# Substitutions in a minibinder against a bacterial protein kinase family protein

The target is a bacterial protein kinase family protein, or possibly one domain of it.

Target sequence: MSFAARLTAYSAVSTSLALLSDRALAKVLDAAAPIGSGIGGKSALLEVAGMPVFVKRVPLTDLERWPENVRSTANLFELPLFCHYGIGGPGFGAWRELAAHAMTTSWVLAGDYEGFPLMYHWRVVPDSTPLPEELSDIEGTVAFWGGGSQVRRRIEELRDSSASIALFLEYIPQNVHQWLGEQINARGEAADRACAMVERNLEAGISFMNARGLLHFDAHFQNILTDGERLYFADYGLAISSRFELSKDESAFFERHQNYDRCYTAMYTSQWLVTALFGSGREDREARLCAYAQGEVPTGAPATAAAILARDAPAAVVMTDFFRRLQHESRQAPYPIEL

Starting binder sequence: MSERARELLELFRSLDPAERRRLFDERVRELLRRITSPSTSDEERERLKRELGDVLEGYGEVQIEEDEAFEDINARARPSGYDIAAIVRARRRQ

Here is the predicted structure of the unmutated complex.
């Protein structure tokens, strides 16, 4: 869809939703077609002003609903900062996710960068959601995340929440995992053009948002959407911004992680490409990436994919080891800042 | 899994990935249009929602089958609303 068409749809959809009372909006949500549920919330599809709209309901806890905390971007639960690394944790709350959508939508509307889904509207709605199964063993989850009362409180308040923020988002038809898989399987020039587009858009989008003080922290191919022409960075549940109400420790963490999105996507893209091209399990994939980091040419890969692997394998090896330590040794594993 | 979801699974399995994606998108859009139409009765709307659920389940199962090699690199991923396979996996665990 062209930029002009996106702005026209934004005007029509946003106005239609903004004119709905809470009661009328509840009826619209009841008519929506549910498509899923998980740690990040419940999702559904609906049609507004002739346009498909993706609705995400993000649980809003009682602590977040206190009058002094409404729209606060503070780390209200004082969660440990290693929760940003996204190894199955509960996320940093609905107000932060909303704030990130406000930032990215403003950038698109201003014409500064187009690679984000537009947020048409948001509303606090009544809602209750059982804990996802991943969080249902509260004692095990708290132990994994370091045993702190902060993580326990966060999970218990999610369990007991009676509201959500409903985010009404621009619908983008595919994620990169699905789309690039189709292009790689087609082989030849299609595979090379697709790899080049993904590489170019990852670099441009990450550089753009990081330079404007937004670190994504979760930019894997299932959270990045595409229409076949560009990438759209979505799902901000782990994001952090210099424009948020950060503690002193959070500001230091933000500064230490300025390269995180670039290094994470270097790792994820490299692992993804080796898996897609060679069908590798973990051991073969790690062996291949170590060899590429030592200068071995990635034979059997399309030229563009081989160039990506050759460039990114050194970072991929370091980041893979970092995540292994996080998952199997300690959530306190030091981030390899010197990359 | 319902009998209808199994029928859709077999249908999706029989198609190459691009044809499968095109058919899935076409069915979801048509079902969504009818579900959200003000002229659709409450009884028909519920029938259409069940059909949509079966379409999603059949498609999601094929995606899970084809994505097995990616399982460990995606184990860190949080389920998202744009990932039908992750949504189906979450439903299966409930």
């Amino acid at each position: 869809m062209s930029f002009a068409a996106r702005l026209t749809a934004y005007s029509a959809v946003s106005t239609s939703l903004a004119l709905l009372s809470d009661r009328a909006l509840a009826k619209v949500l009841d008519a929506a077609a549910p498509i899923g549920s998980g740690i990040g919330g419940k999702s559904a599809l609906l049609e507004v002003a002739g346009m498909p709209v993706f609705v995400k309901r993000v649980p809003l806890t009682d602590l977040e609903r206190w009058p002094e905390n409404v729209r606060s971007t503070a780390n209200l639960f004082e969660l440990p900062l290693f929760c940003h690394y996204g190894i199955g944790g509960p996320g940093f709350g609905a107000w932060r996710e909303l704030a990130a959508h406000a930032m990215t939508t403003s950038w698109v509307l201003a014409g500064d960068y187009e690679g984000f889904p537009l947020m048409y509207h948001w509303r606090v709605v009544p809602d209750s959601t059982p804990l996802p199964e991943e969080l249902s063993d509260i004692e095990g989850t708290v132990a994994f995340w370091g045993g702190g009362s902060q993580v326990r409180r966060r999970i218990e308040e999610l369990r007991d929440s009676s509201a959500s923020i409903a985010l009404f988002l621009e619908y983008i038809p595919q994620n990169v995992h699905q789309w690039l898989g189709e292009q790689i399987n087609a082989r030849g020039e299609a595979a090379d053009r697709a790899c080049a587009m993904v590489e170019r858009n990852l670099e441009a989008g990450i550089s753009f948002m990081n330079a404007r003080g937004l670190l994504h922290f979760d930019a894997h191919f299932q959270n990045i959407l595409t229409d076949g022409e560009r990438l759209y960075f979505a799902d901000y549940g782990l994001a952090i911004s210099s424009r948020f109400e950060l503690s002193k420790d959070e500001s230091a963490f933000f500064e230490r992680h300025q390269n995180y999105d670039r290094c994470y996507t270097a790792m994820y893209t490299s692992q993804w490409l080796v898996t897609a091209l060679f069908g590798s399990g973990r051991e073969d994939r790690e062996a291949r990436l170590c060899a590429y980091a030592q200068g071995e040419v990635p034979t059997g890969a399309p030229a563009t994919a081989a160039a990506i692997l050759a460039r990114d394998a050194p970072a991929a090896v370091v980041m893979t080891d970092f995540f292994r330590r996080l998952q199997h040794e300690s959530r306190q594993a030091p981030y390899p800042i010197e990359l | 899994m319902s009998e209808r979801a199994r029928e859709l699974l077999e249908l999706f399995r029989s198609l190459d990935p691009a044809e499968r994606r095109r058919l899935f998108d076409e069915r979801v859009r048509e079902l969504l249009r009818r579900i959200t139409s003000p002229s659709t009765s409450d009884e028909e709307r519920e029938r259409l929602k069940r059909e949509l659920g079966d379409v999603l389940e059949g498609y999601g199962e094929v995606q899970i089958e084809e994505d097995e090699a990616f399982e460990d690199i995606n184990a860190r991923a949080r389920p998202s609303g744009y990932d039908i396979a992750a949504i189906v996996r979450a439903r299966r665990r409930q």

All structures and outcomes here are computed predictions, not experimental measurements.

## Trial 1: Asp72Thr and Ser80Ala

Do the binder substitutions Asp72Thr and Ser80Ala weaken predicted binding?

Prediction: Yes, severely. In the starting binder, Asp72 on helix 3 forms salt bridges with target Arg282 and Arg285, while loop residue Ser80 only grazes the target. The variant has no reliable bound arrangement. Losing a negative charge beside two arginines is a plausible cause, although this trial cannot separate the substitutions. The starting binder remains the working design, on which the next trial builds.

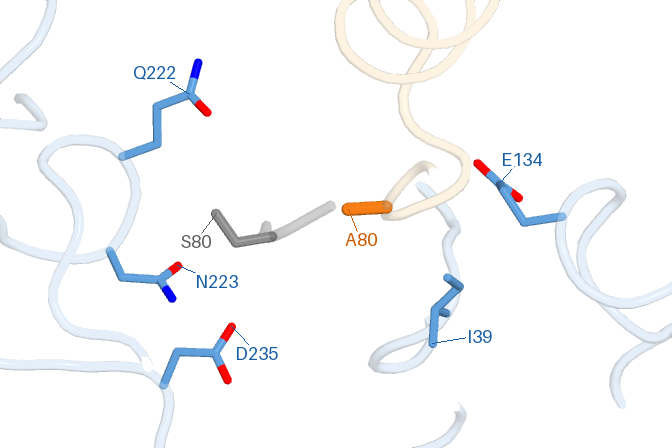
Ser80Ala is overlaid on the earlier pose, with the old side chain gray, the new one orange, and target residues including Gln222, Asn223 and Asp235 blue. These views use one predicted model apiece and draw its polar contacts as dashes; a bond that most other predictions lack is treated as absent in the text.

## Trial 2: Tyr82Leu

What happens to predicted affinity with Tyr82Leu?

Prediction: It falls sharply. The binder's loop residue Tyr82 rests against target strand residues Phe54 and Leu225, and with leucine the binder cannot be placed with confidence. Leucine is hydrophobic but shorter and branched, so this patch may need tyrosine's reach, flat ring or hydroxyl. Tyr82 stays.

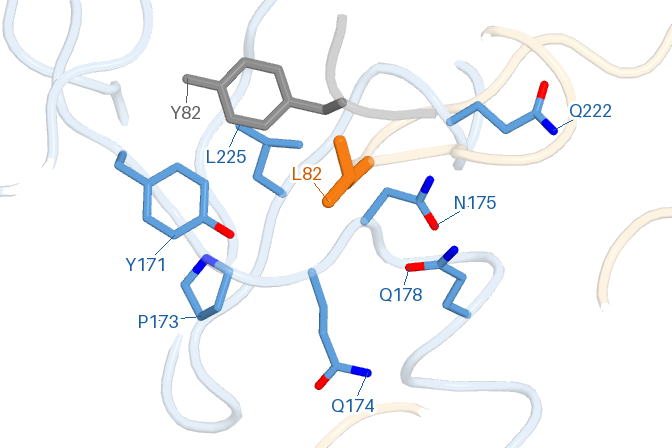
Tyr82Leu is overlaid on the earlier pose, with target Tyr171, Asn175 and Leu225 among the residues drawn.

## Trial 3: Pro17Asp and Arg78Ile

How would Pro17Asp and Arg78Ile change the interaction with the target?

Prediction: They would weaken it. In the binder's loop, Arg78 lies against target Ile39 and Leu238, whereas the shorter isoleucine keeps only Ile39. On helix 2, Asp17 contacts target Glu182 more closely than proline does, bringing like charges together. Either change could outweigh a new contact between binder Tyr82 and target Ile172. Neither is kept.

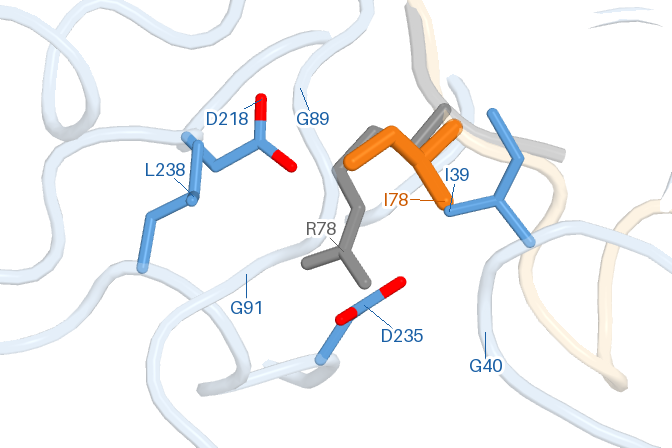
Arg78Ile is shown with target Ile39, Asp218, Asp235 and Leu238.

## Trial 4: Phe70His and Gly81Ser

Do Phe70His and Gly81Ser damage binding to the target?

Prediction: They do; modelled binding suffers. Phe70 on binder helix 3 nestles among target His177, Trp272, Thr275 and Ala276, while the binder's loop residue Gly81 makes only glancing contact. The variant's placement is uncertain. A smaller, more polar histidine may suit that largely nonpolar pocket poorly, but its effect is not isolated here. The working design is unchanged.

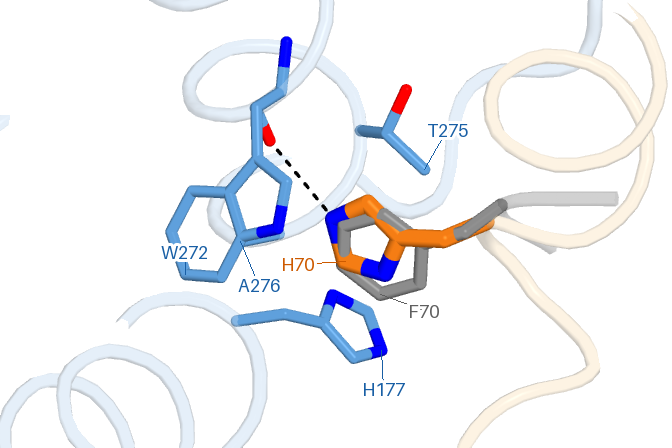
Phe70His is shown with target His177, Trp272, Thr275 and Ala276.

## Trial 5: Tyr82Phe and Arg91Met

Would a variant with Tyr82Phe and Arg91Met bind better or worse than the working design?

Prediction: Much worse, with no dependable bound structure. Phenylalanine retains the ring that meets target Phe54 and Leu225 but lacks the hydroxyl. Methionine removes a charge from binder helix 4, where Arg91 just brushes target Ile35. The hydroxyl may matter, since Tyr82Leu also removes it, but Arg91Met could contribute. Both are dropped.

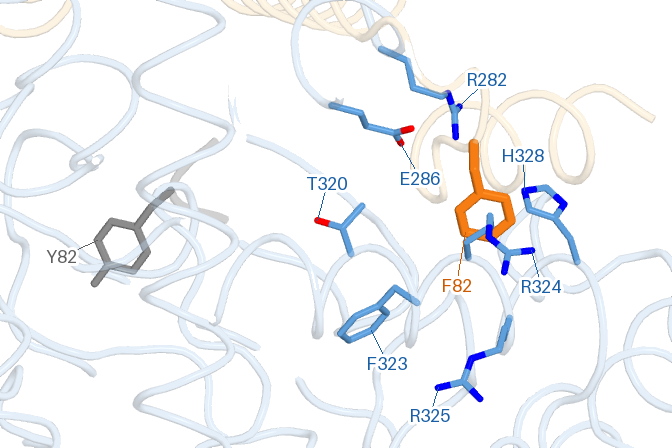
Tyr82Phe is overlaid on the earlier pose, with target Arg282, Phe323 and Arg324 among the residues drawn.

## Trial 6: Asp72Ile

Does Asp72Ile weaken predicted binding?

Prediction: Yes, greatly. Isoleucine cannot form aspartate's salt bridges with target Arg282 and Arg285, and no convincing complex emerges. This single substitution supports the inference from trial 1 that the basic patch favors a negative partner. Binder Asp72 stays.

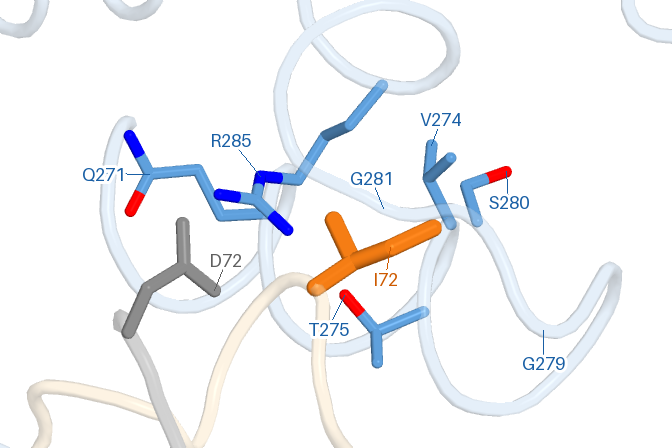
Asp72Ile is overlaid on the earlier pose, with target Gln271, Thr275 and Arg285 among the residues drawn.

## Trial 7: Leu32Tyr and Arg78Asn

How does predicted affinity respond to Leu32Tyr and Arg78Asn?

Prediction: It holds about steady. On binder helix 2, Tyr32 contacts target Ala33 in place of Leu45 and Leu46. Asn78 gives up arginine's close fit against target Ile39 and Leu238, while binder Ser80 gains contact with target Gln222 and a hydrogen bond to Asp235. Gains and losses may cancel, and Arg78 appears replaceable in this setting. Neither substitution is carried forward.

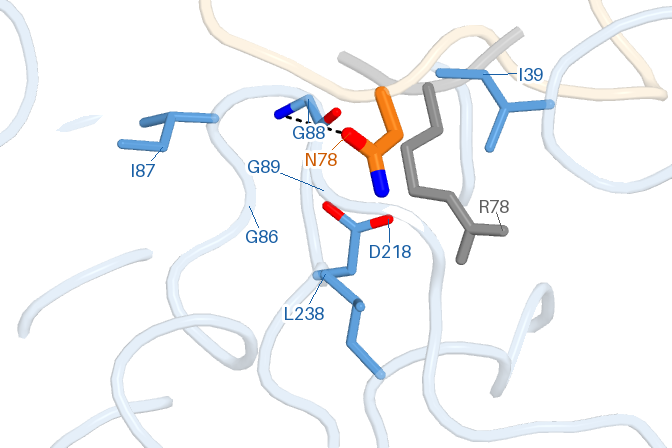
Arg78Asn is shown with target Ile39, Gly86, Asp218 and Leu238.

## Trial 8: Arg21Phe

How would Arg21Phe change the interaction with the target?

Prediction: It would strengthen it considerably. Arg21 on binder helix 2 touches target Gln174 and hydrogen-bonds to Gln178. Phenylalanine loses that bond and settles against target Pro173 and Gln174. An aromatic face pairs well with a proline ring and is easier to bury than a charge, which may explain the gain. Binder Arg93 also gains a salt bridge with target Glu133. Arg21Phe joins the working design.

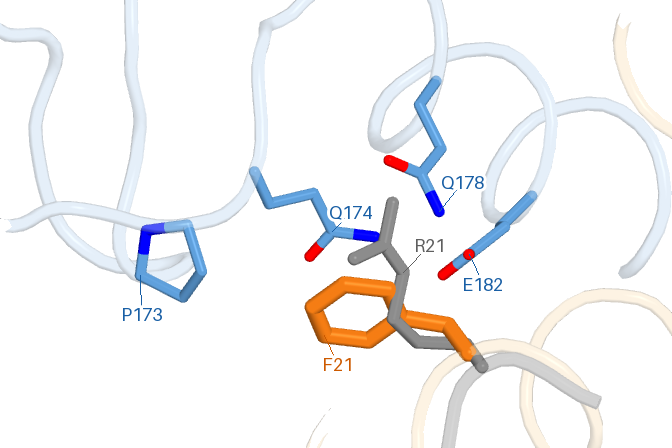
Arg21Phe is shown with target Pro173, Gln174, Gln178 and Glu182.

## Trial 9: Arg29Val

Does Arg29Val damage binding to the target?

Prediction: It does; expected binding suffers. Arg29 on binder helix 2 only skims target Pro52, and valine makes no lasting contact, so the contacts explain little. Valine's low helix propensity is one possible factor. Arg29 stays.

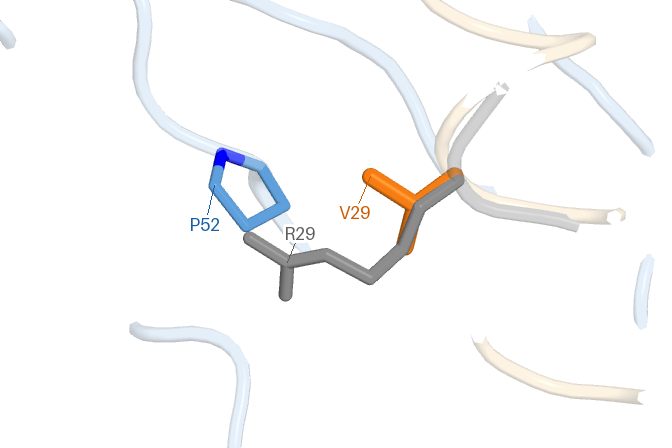
Arg29Val is shown with target Pro52.

## Trial 10: Gly58Ala

Would the Gly58Ala variant bind better or worse than the working design?

Prediction: Neither; about the same. This position on binder helix 3 has no consistent target contact with either residue. Alanine generally stabilizes helices relative to glycine, but no binding benefit is predicted here. Gly58 stays.

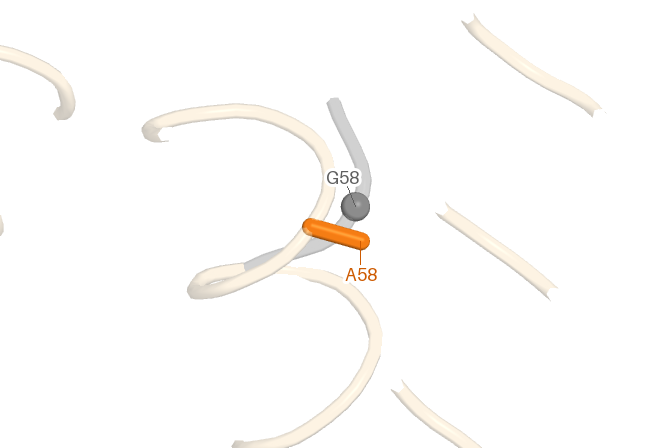
Gly58Ala is shown, with no target residue near enough to draw.

## Trial 11: Leu32Val and Arg76Phe

Do Leu32Val and Arg76Phe weaken predicted binding?

Prediction: No, they strengthen it. Val32 keeps leucine's contacts with target Leu45 and Leu46, exchanging Pro52 for Ala33. At the end of binder helix 3, Phe76 lies against target Ile87 and Gln327, where arginine makes little contact. Binder Arg33 and Arg45 now reach target Glu47 and Ala31, respectively. Meanwhile, binder Arg78 loses a backbone hydrogen bond to target His220, and binder Arg93 loses its packing with target Glu133.

A better nonpolar fit may underlie the gain, though neither substitution can be credited alone. Both enter the working design.

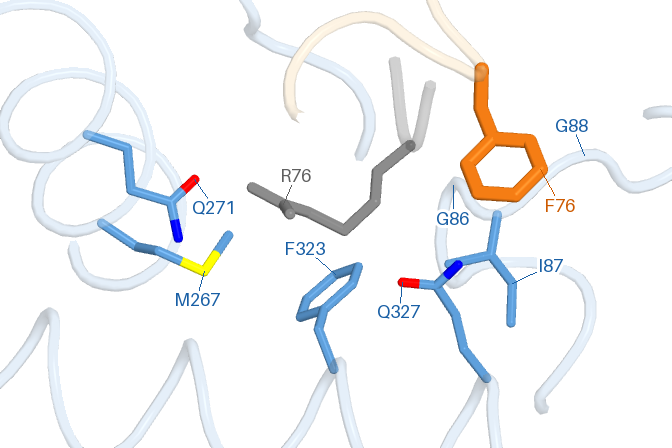
Arg76Phe is shown with target Ile87, Met267, Phe323 and Gln327.

## Trial 12: Phe70Leu

What change in predicted affinity results from Phe70Leu?

Prediction: It falls. Leucine still meets target His177, Trp272 and Thr275 but loses Ala276, and a new contact between binder Gln63 and target Gln178 does not compensate. Together with trial 4, this suggests that the pocket prefers a large nonpolar ring. Phe70 stays.

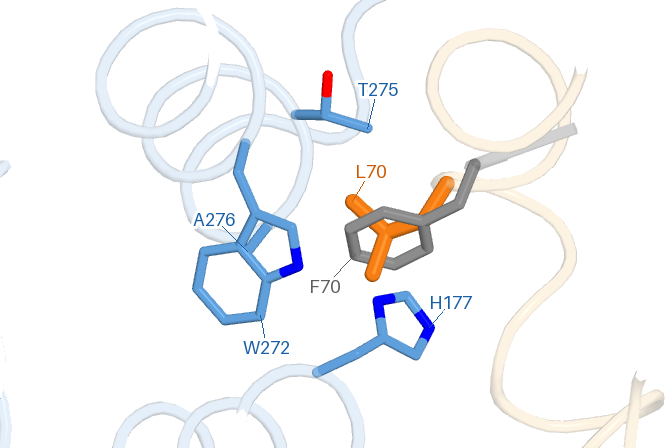
Phe70Leu is shown with target His177, Trp272, Thr275 and Ala276.

## Trial 13: Leu52Phe

How would Leu52Phe change the interaction with the target?

Prediction: It would strengthen it. Leu52 on binder helix 3 contacts target Ala33, while phenylalanine extends across Ala33, Pro34 and Ile35. The broader side chain probably covers this nonpolar strand more fully. Binder Ser80 and Arg91 also gain hydrogen bonds to the target backbone at Gln222 and Ile35, respectively. Leu52Phe is kept.

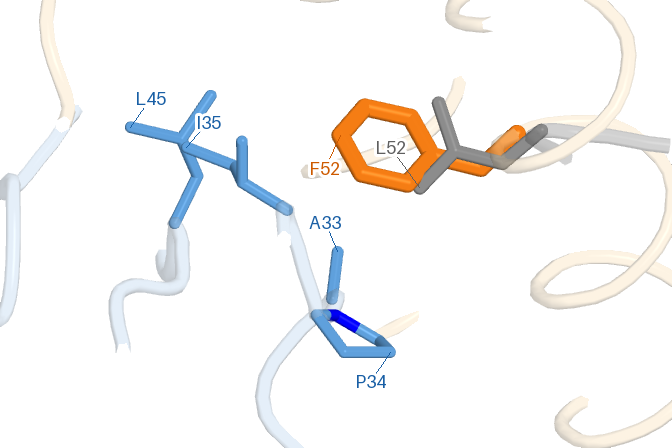
Leu52Phe is shown with target Ala33, Pro34, Ile35 and Leu45.

## Trial 14: Gly81Ser and Arg93Lys

Do Gly81Ser and Arg93Lys damage binding to the target?

Prediction: They don't; modelled binding improves. Like glycine, Ser81 only brushes the target near Ser43 and Phe54. On binder helix 4, Lys93 sits more snugly against target Glu133 than arginine does. Binder Asp72 and Ile73 gain packing with target Arg282 and Tyr268, respectively. However, binder Asn74 loses its hydrogen bond to target Tyr268, and binder Phe76 loses its packing with target Ile87 and Gln327.

These mixed shifts identify no single cause. Ser81 is tolerated here, which points toward Phe70His as the problem in trial 4. Both substitutions are kept.

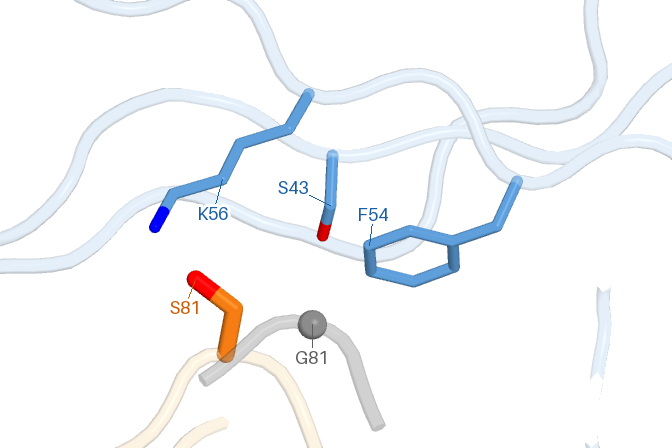
Gly81Ser is shown with target Ser43, Phe54 and Lys56.

## The resulting design

The best design overall carries Arg21Phe, Leu32Val, Leu52Phe, Arg76Phe, Gly81Ser and Arg93Lys. It is predicted to bind far better than the start, with a confidently modelled interface.

Final binder sequence: MSERARELLELFRSLDPAERFRLFDERVRELVRRITSPSTSDEERERLKREFGDVLEGYGEVQIEEDEAFEDINAFARPSSYDIAAIVRARRKQ

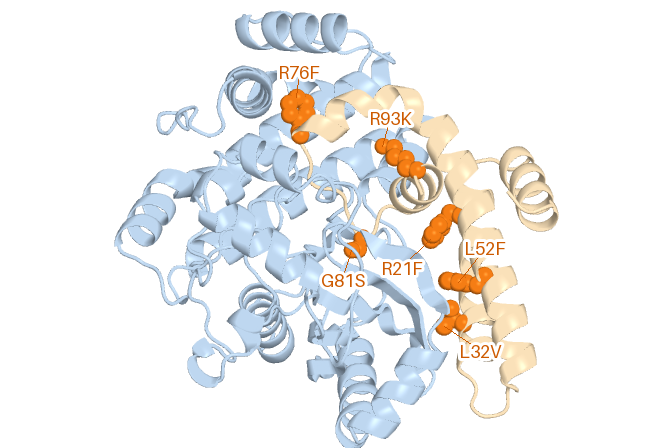
The final complex shows the target in pale blue, the binder in pale orange, and side chains that differ from the start as orange spheres.

## What this target wants from a binder

The predictions favor three binder anchors. Position 72 suits a negative charge, with aspartate in the final complex touching target Arg282 and forming salt bridges with Arg285 and Arg324. Position 70 suits phenylalanine in the pocket beside target Trp272, and position 82 suits tyrosine against target Phe54 and Leu225.

Around these anchors, the predictions favor aromatic rings on nonpolar surfaces: binder Phe21 on target Pro173, and binder Phe52 along target Ala33 to Ile35. Binder Phe76, which ends up against target residues including Met267 and Phe323, is supported only in combination with the small hydrophobic Val32. Likewise, binder Ser81 and Lys93 are supported as a pair.

The predictions argue against removing the binder's charge at 72, shrinking the side chains at 70 or 82, or placing valine at 29. Even phenylalanine at 82 deserves caution, although it is tried only alongside another substitution.